# Mutations in a minibinder against Bacillus subtilis YqhY

The target is the uncharacterized protein YqhY from Bacillus subtilis.

Target sequence: MKDNSLLKMDHEDTHLGKVEIAPEVIEVIAGIAASEVDGVAEMRGNFATGVVERFGKVNHGKGVKVDLADDGITIDVYCVVTFGVSIPKVAASVQENIRQTLLNMTSLSINEINIHIVGIQFDTKAQEVQIDEEM

Starting binder sequence: DPLLKVEFFYPLGGGRVVITVEASSKKEFEKLSKEAKEIAKELGDKKFERRVTALLDTLEKILEKLQ

A model of the two together, with the target as the first chain:
């Protein structure tokens, strides 16, 4: 195995019982929550630029990485945003939607939610004028 | 493998917005640097934008001198 990839909540001060969640489940949930936010054009892993150095594998929950910390978890989201949106508002909405979605499922302790903006998708209408007339 | 990797952190909402420029060539760095400046501009914080732009411009000059 993958013994150390399982998030454990046995000794977290939850009075609702025990919850054990695989990190890849958290990654999928966070990815869905992020993709729901207006202004997020697509979810893209950092290795989508063609470089995968650390693990040599594609992580599940495309565009999301969950990291175990002593005091809780850290979530890194990698996304492309739509040009013209307020990036601070979009990023804050992604953070809030992820936090609320995970809180609704469990009492998971989240240290940080970091939003990696790996690209901007420009207005397709402007791009269409440049390209689409002809092609 | 990358020629240069730089990350910019902007605090937000109990976490950060991260802008990464990770390039394997000078040409790729120039392209990604342009995108990073645009992202920094769209964050709406002029101090942060200025710092991002200044560092990226400095790195570009360094790369020019190394050829």

All structures and binding effects are model predictions and may differ from what experiments would show.

## Asp1His + Glu42Val + Leu43Tyr

Asp1His + Glu42Val + Leu43Tyr, compared with the starting binder, is predicted to roughly preserve affinity. The mutations remove acidic side chains from the binder's N-terminus and helix 1 and add an aromatic ring to that helix. Neither sequence docks reliably, so no contacts can be assigned. The starting binder remains the working design.

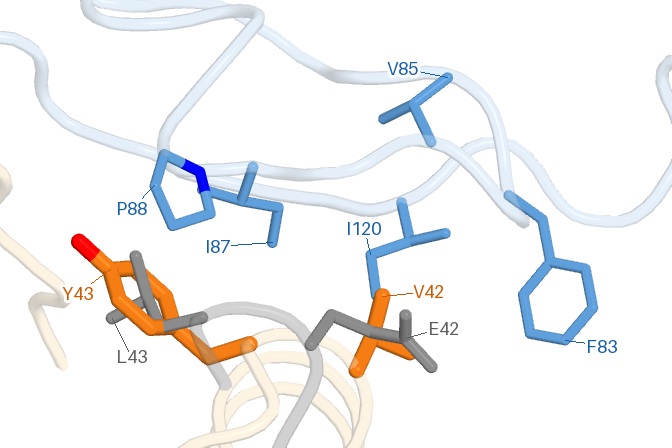
Glu42Val + Leu43Tyr, with old side chains in gray, new ones in orange, and target Phe83, Val85, Ile87, Pro88 and Ile120 in blue. Only one of the repeated predictions is pictured each time, with dashes for its possible hydrogen bonds; some don't hold up in repeat predictions, and the text doesn't count them.

## Tyr10His + Val18Ile + Glu38Leu

Predicted binding with Tyr10His + Val18Ile + Glu38Leu holds about level. A smaller ring in binder strand 1 and added hydrophobicity in strand 2 and helix 1 leave the binding mode unresolved. The working design is unchanged.

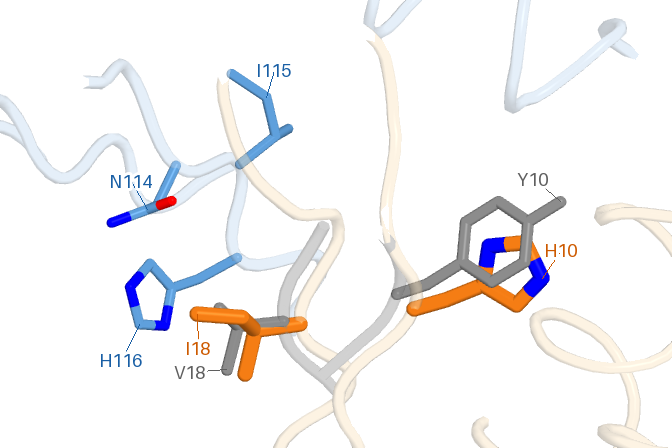
Val18Ile + Tyr10His with target Asn114, Ile115 and His116.

## Gly13Gln + Val18Asn + Glu35Gly

The Gly13Gln + Val18Asn + Glu35Gly variant is predicted to bind less strongly and is discarded. There is no dependable complex to interpret, but losing a loop glycine while placing asparagine in a strand and glycine in a helix could destabilize the binder.

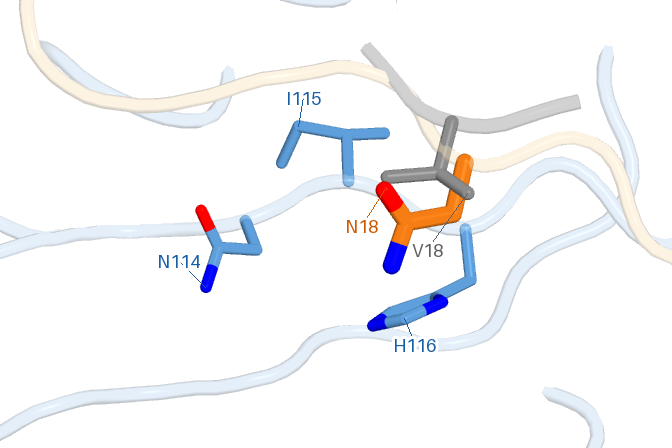
Val18Asn with target Asn114, Ile115 and His116.

## Leu12Val + Gly14Leu + Gly15Asn

Leu12Val + Gly14Leu + Gly15Asn in the binder is expected to lower affinity and is not kept. The mutations cluster around the turn between strands 1 and 2. Replacing its glycines may strain it, although the binder's placement is too uncertain for contacts to offer an explanation.

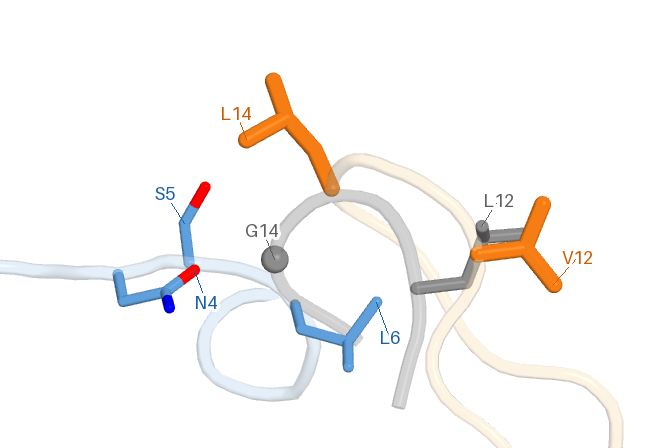
Gly14Leu + Leu12Val with target Asn4, Ser5 and Leu6, the old binder superposed on the new pose.

## Leu12Ile + Arg16Val + Ile39Arg

Modeled here is Leu12Ile + Arg16Val + Ile39Arg, which appears to impair binding. Both binder strands gain β-branched residues, and a hydrophobic position in helix 1 becomes charged. Docking remains unresolved, and the variant is set aside.

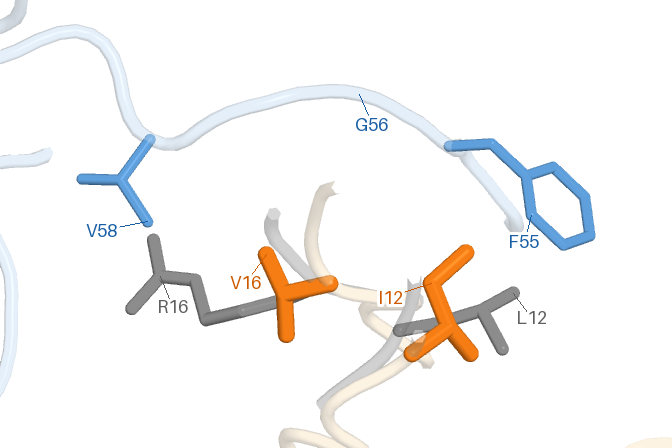
Arg16Val + Leu12Ile with target Phe55, Gly56 and Val58, the old binder superposed on the new pose.

## Arg16Phe + Ile19Asn + Glu42Val

Per the model, binding after Arg16Phe + Ile19Asn + Glu42Val moves downward. Binder strand 2 gains an aromatic ring and trades an isoleucine for a polar residue, while helix 1 loses a charge. No reliable interface emerges to explain the decline, and the working design stands.

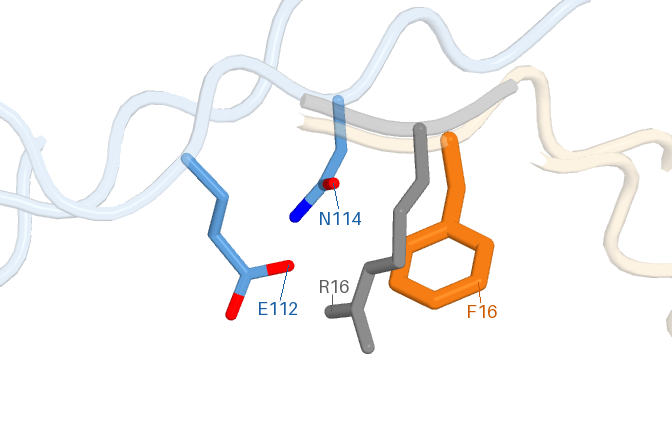
Arg16Phe with target Glu112 and Asn114.

## Arg16Leu + Ile39Val + Leu43Met

Arg16Leu + Ile39Val + Leu43Met, compared with the working design, is predicted to leave affinity about the same. Removing a charge from binder strand 2 and exchanging hydrophobic residues in helix 1 yields no settled binding mode. The mutations are not retained.

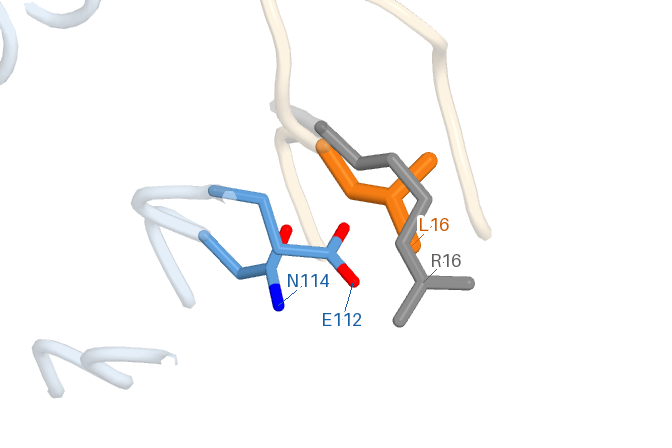
Arg16Leu with target Glu112 and Asn114.

## Gly14Asn + Glu42Gln + Leu43Ile

Predicted binding with Gly14Asn + Glu42Gln + Leu43Ile improves greatly, and this variant becomes the working design. A well-defined complex now appears. In the binder's loop, Asn14 hydrogen-bonds to target Arg99 and the backbone of Asn111.

In helix 1, binder Gln42 lies against target Phe83, Gly84 and Ile87, hydrogen-bonds to the backbone of Gly84 and Val85, and forms a main-chain hydrogen bond with Ile87. Binder Ile43 rests on target Ile87 and Pro88. Unlike glutamate, the glutamine side chain can donate hydrogen bonds to backbone carbonyls, which may suit this target loop, but no mutation's contribution is isolated.

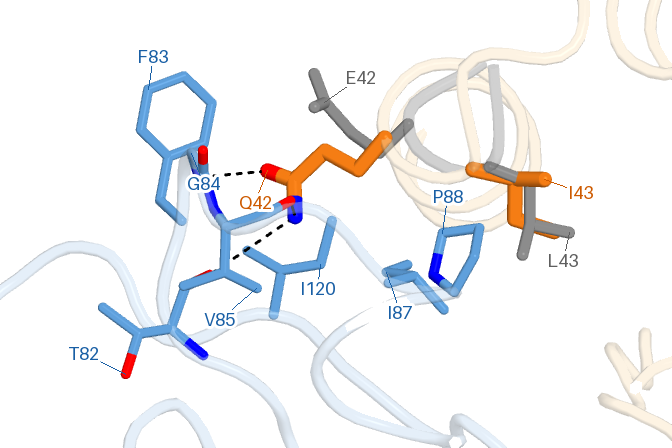
Glu42Gln + Leu43Ile with target residues including Phe83, Gly84, Val85, Ile87 and Pro88.

## Arg16Val + Val18Ala + Gln42Trp

The Arg16Val + Val18Ala + Gln42Trp variant is predicted to bind less strongly and is dropped. In the working design, binder Arg16 and Val18 pair through their backbones with the target strand at Ile115 and Ile117, and lie against Asn114 and His116, respectively. The variant no longer docks reliably. Smaller side chains along this pairing and loss of the Gln42 amide could both contribute.

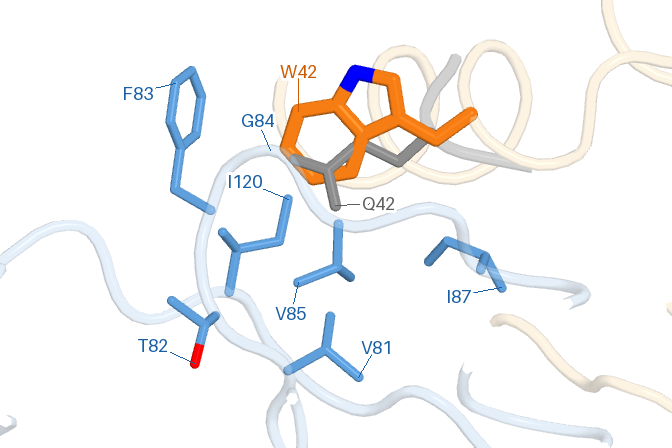
Gln42Trp with target Val81 to Val85, Ile87 and Ile120.

## Leu12Val + Gln42Ser + Ala54Arg

Leu12Val + Gln42Ser + Ala54Arg in the binder is expected to leave affinity essentially intact. Like leucine, binder Val12 contacts target Pro88, Ala91 and Ala92 and hydrogen-bonds through its backbone to Gln95. Binder Ser42 keeps the contacts with target Ile87 but loses those with Phe83, Gly84 and Val85, while position 54 in helix 2 stays off the interface.

Elsewhere, binder Tyr10 gains contact with target Pro88, and binder Ile39 leaves target Ile87. Gains may offset losses, and the working design is unchanged.

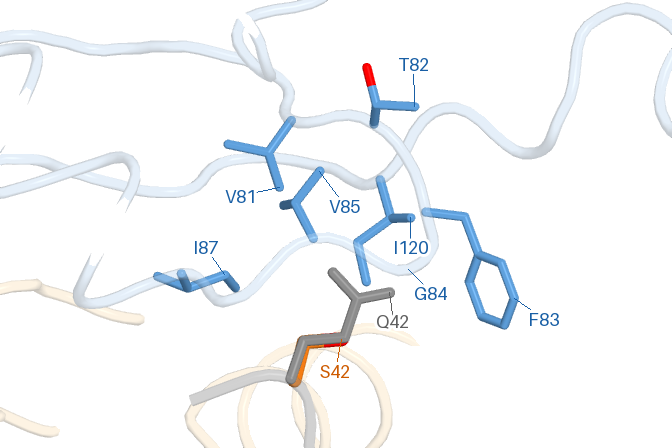
Gln42Ser with target Val81 to Val85, Ile87 and Ile120.

## Asn14Ser + Gln42Trp + Ile43Tyr

When modeled, Asn14Ser + Gln42Trp + Ile43Tyr appears to impair binding, and it is not adopted. Binder Ser14 still bonds to target Arg99, while its backbone partner shifts from Asn111 to Ile113. Binder Trp42 covers more of the target, adding Val81 and Ile120, but forfeits the hydrogen bonds to Gly84 and Val85. Binder Tyr43 touches target Ile87 but not Pro88, and binder Val17 shifts from target Ile87 to Ile115 and Ile117. Broader packing may not compensate for the lost bonds and altered fit.

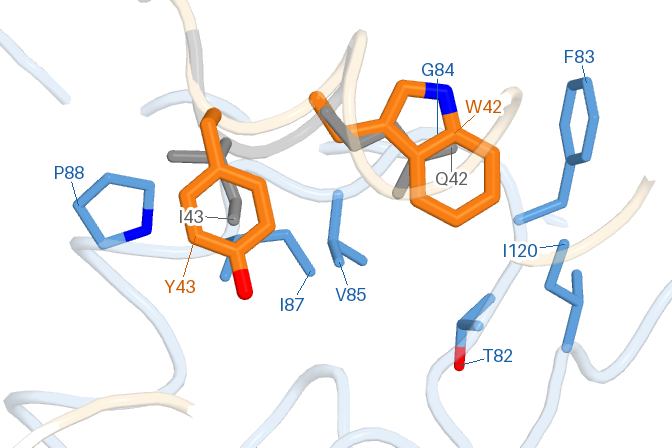
Gln42Trp + Ile43Tyr with target Thr82 to Val85, Ile87, Pro88 and Ile120.

## Leu12Val + Val18Ile + Thr58Ser

Per the model, binding after Leu12Val + Val18Ile + Thr58Ser moves upward, and all three mutations are carried forward. Binder Ile18 preserves the strand pairing and reaches target Asn114 as well as His116, while binder Arg16 stops packing against Asn114. Val12 reproduces the leucine contacts, and position 58 in helix 2 has no persistent target partner. The extra carbon of Ile18 is a plausible, though unproven, source of the gain.

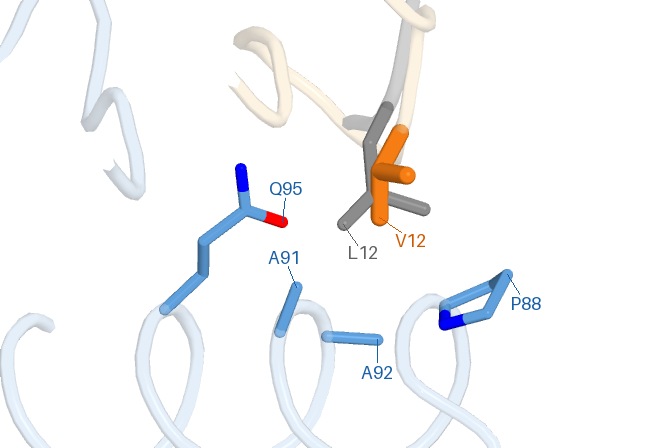
Leu12Val with target Pro88, Ala91, Ala92 and Gln95.

## Glu7Gln + Val17Ile + Glu35Met

Glu7Gln + Val17Ile + Glu35Met is predicted to enhance affinity over the working design, which it replaces. Where binder Val17 touches only target Ile87, Ile17 also reaches Pro88 and Ala91. Binder Glu35 merely grazes target Val118, Gly119 and Ile120, whereas Met35 settles against Gly119 and Ile120. Position 7 in strand 1 remains outside the interface.

Better coverage of these nonpolar surfaces may outweigh the losses: binder Val12 leaves target Pro88, and binder Gln42 loses its main-chain bond to target Ile87.

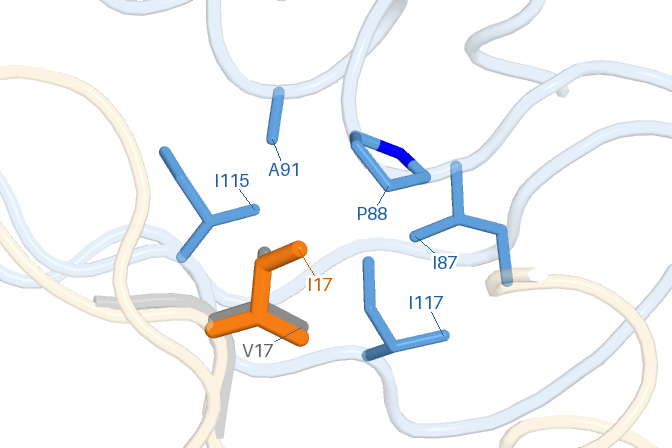
Val17Ile with target Ile87, Pro88, Ala91, Ile115 and Ile117.

## Val12Arg + Asn14Lys + Ile18Val

Computed binding with Val12Arg + Asn14Lys + Ile18Val worsens, so the working design stays. Binder Arg12 contacts target Pro88 and bonds to its backbone but gives up Ala91 and Ala92, and binder Ile17 loses Pro88. Binder Lys14 keeps the main-chain bond that Asn14 now makes with target Ile113, while binder Val18 no longer reaches target Asn114. The lost packing may explain the decline, despite added contacts from binder helix 1.

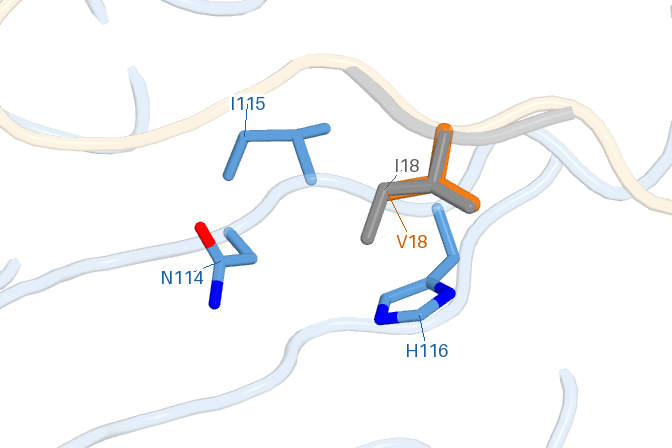
Ile18Val with target Asn114, Ile115 and His116.

## Val6Thr + Ser24Asn + Glu30Arg

The Val6Thr + Ser24Asn + Glu30Arg variant is predicted to bind more strongly and becomes the working design. These binder positions lie in strand 1, a loop and helix 1, and none engages the target consistently before or after mutation. Contacts do not explain the gain.

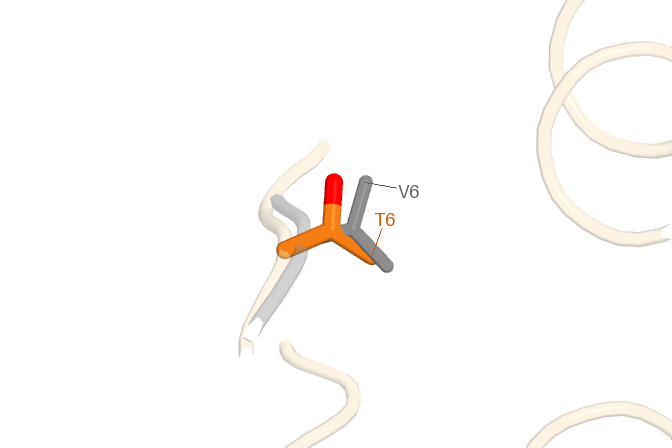
Val6Thr, with no target residue near enough to be drawn.

## Ile17Val + Ile18Val + Gln42Gly

Ile17Val + Ile18Val + Gln42Gly in the binder is expected, with some uncertainty, to lower affinity, and is not kept. Binder Val17 loses target Pro88 and Ala91, and binder Val18 loses target Asn114. Binder Gly42 makes only a main-chain bond with target Ile87, giving up glutamine's packing and its bonds to Thr82, Gly84 and Val85. Binder Tyr10 and Val12 pick up target Pro88, and binder Asn14 bonds to target Asn111, but this seems insufficient to offset the smaller side chains.

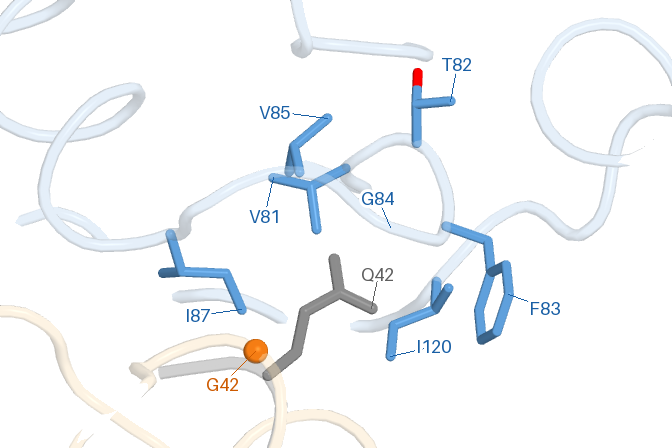
Gln42Gly with target Val81 to Val85, Ile87 and Ile120.

## Lys5Tyr + Glu38Leu + Ala54Arg

The change modeled here is Lys5Tyr + Glu38Leu + Ala54Arg, which appears to enhance binding and is retained. Binder Glu38 rests against target Ile120, whereas Leu38 only brushes Ile120 and Phe122. Binder positions 5 and 54 make no lasting target contact. Removing a charge beside hydrophobic residues may help, but the contacts alone do not account for the improvement.

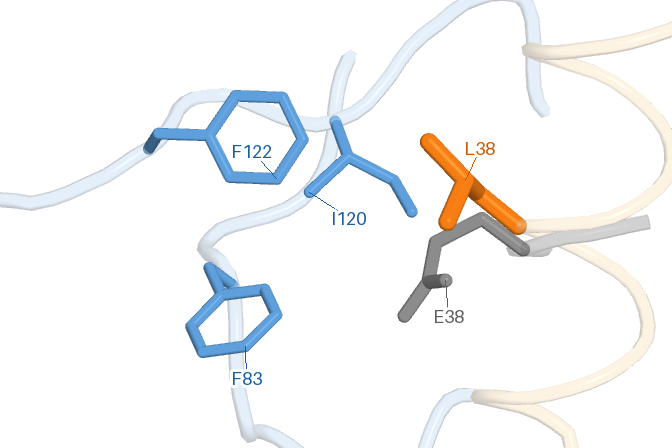
Glu38Leu with target Phe83, Ile120 and Phe122.

## Final design and target preferences

The working design after Lys5Tyr + Glu38Leu + Ala54Arg is the best overall, with a confidently modeled interface and far better predicted binding than the starting sequence.

Final binder sequence: DPLLYTQFFYPVGNGRIIITVEANSKKEFRKLSKMAKLIAKQIGDKKFERRVTRLLDSLEKILEKLQ

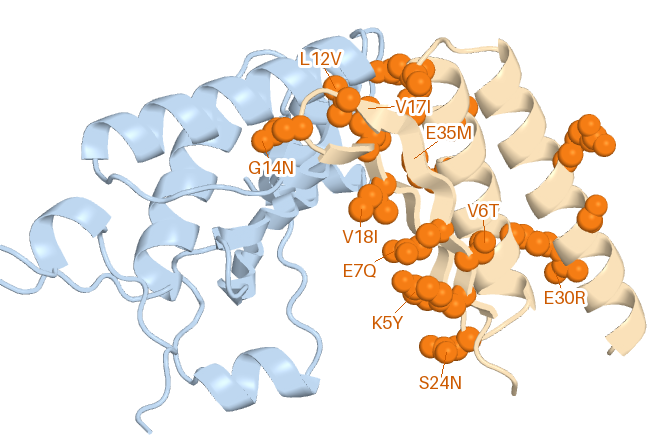
The final complex, with the target in pale blue, the binder in pale orange and side chains that differ from the start as orange spheres.

The predictions favor a binder that extends the target's β-sheet, pairing the backbone of Arg16 and Ile18 with target Ile115 and Ile117, and that of Asn14 with target Ile113. Around this pairing they favor branched aliphatic side chains: binder Ile18 over target Asn114 and His116, and binder Ile17 and Val12 against the target helix spanning Ile87 to Ala92.

From helix 1, the favored design presents nonpolar Met35 and Ile39 to the target's Ile117 to Ile120 segment, and Ile43 to target Ile87 and Pro88. Binder Gln42 supplies a neutral amide to the backbone of target Thr82, Gly84 and Val85, although serine is tolerated in one combination.

The predictions disfavor combinations that place tryptophan at binder position 42, arginine at 12 or 39, or a smaller or polar residue at 18, and probably glycine at 42. Because every variant carries several mutations, these preferences for individual positions remain inferences.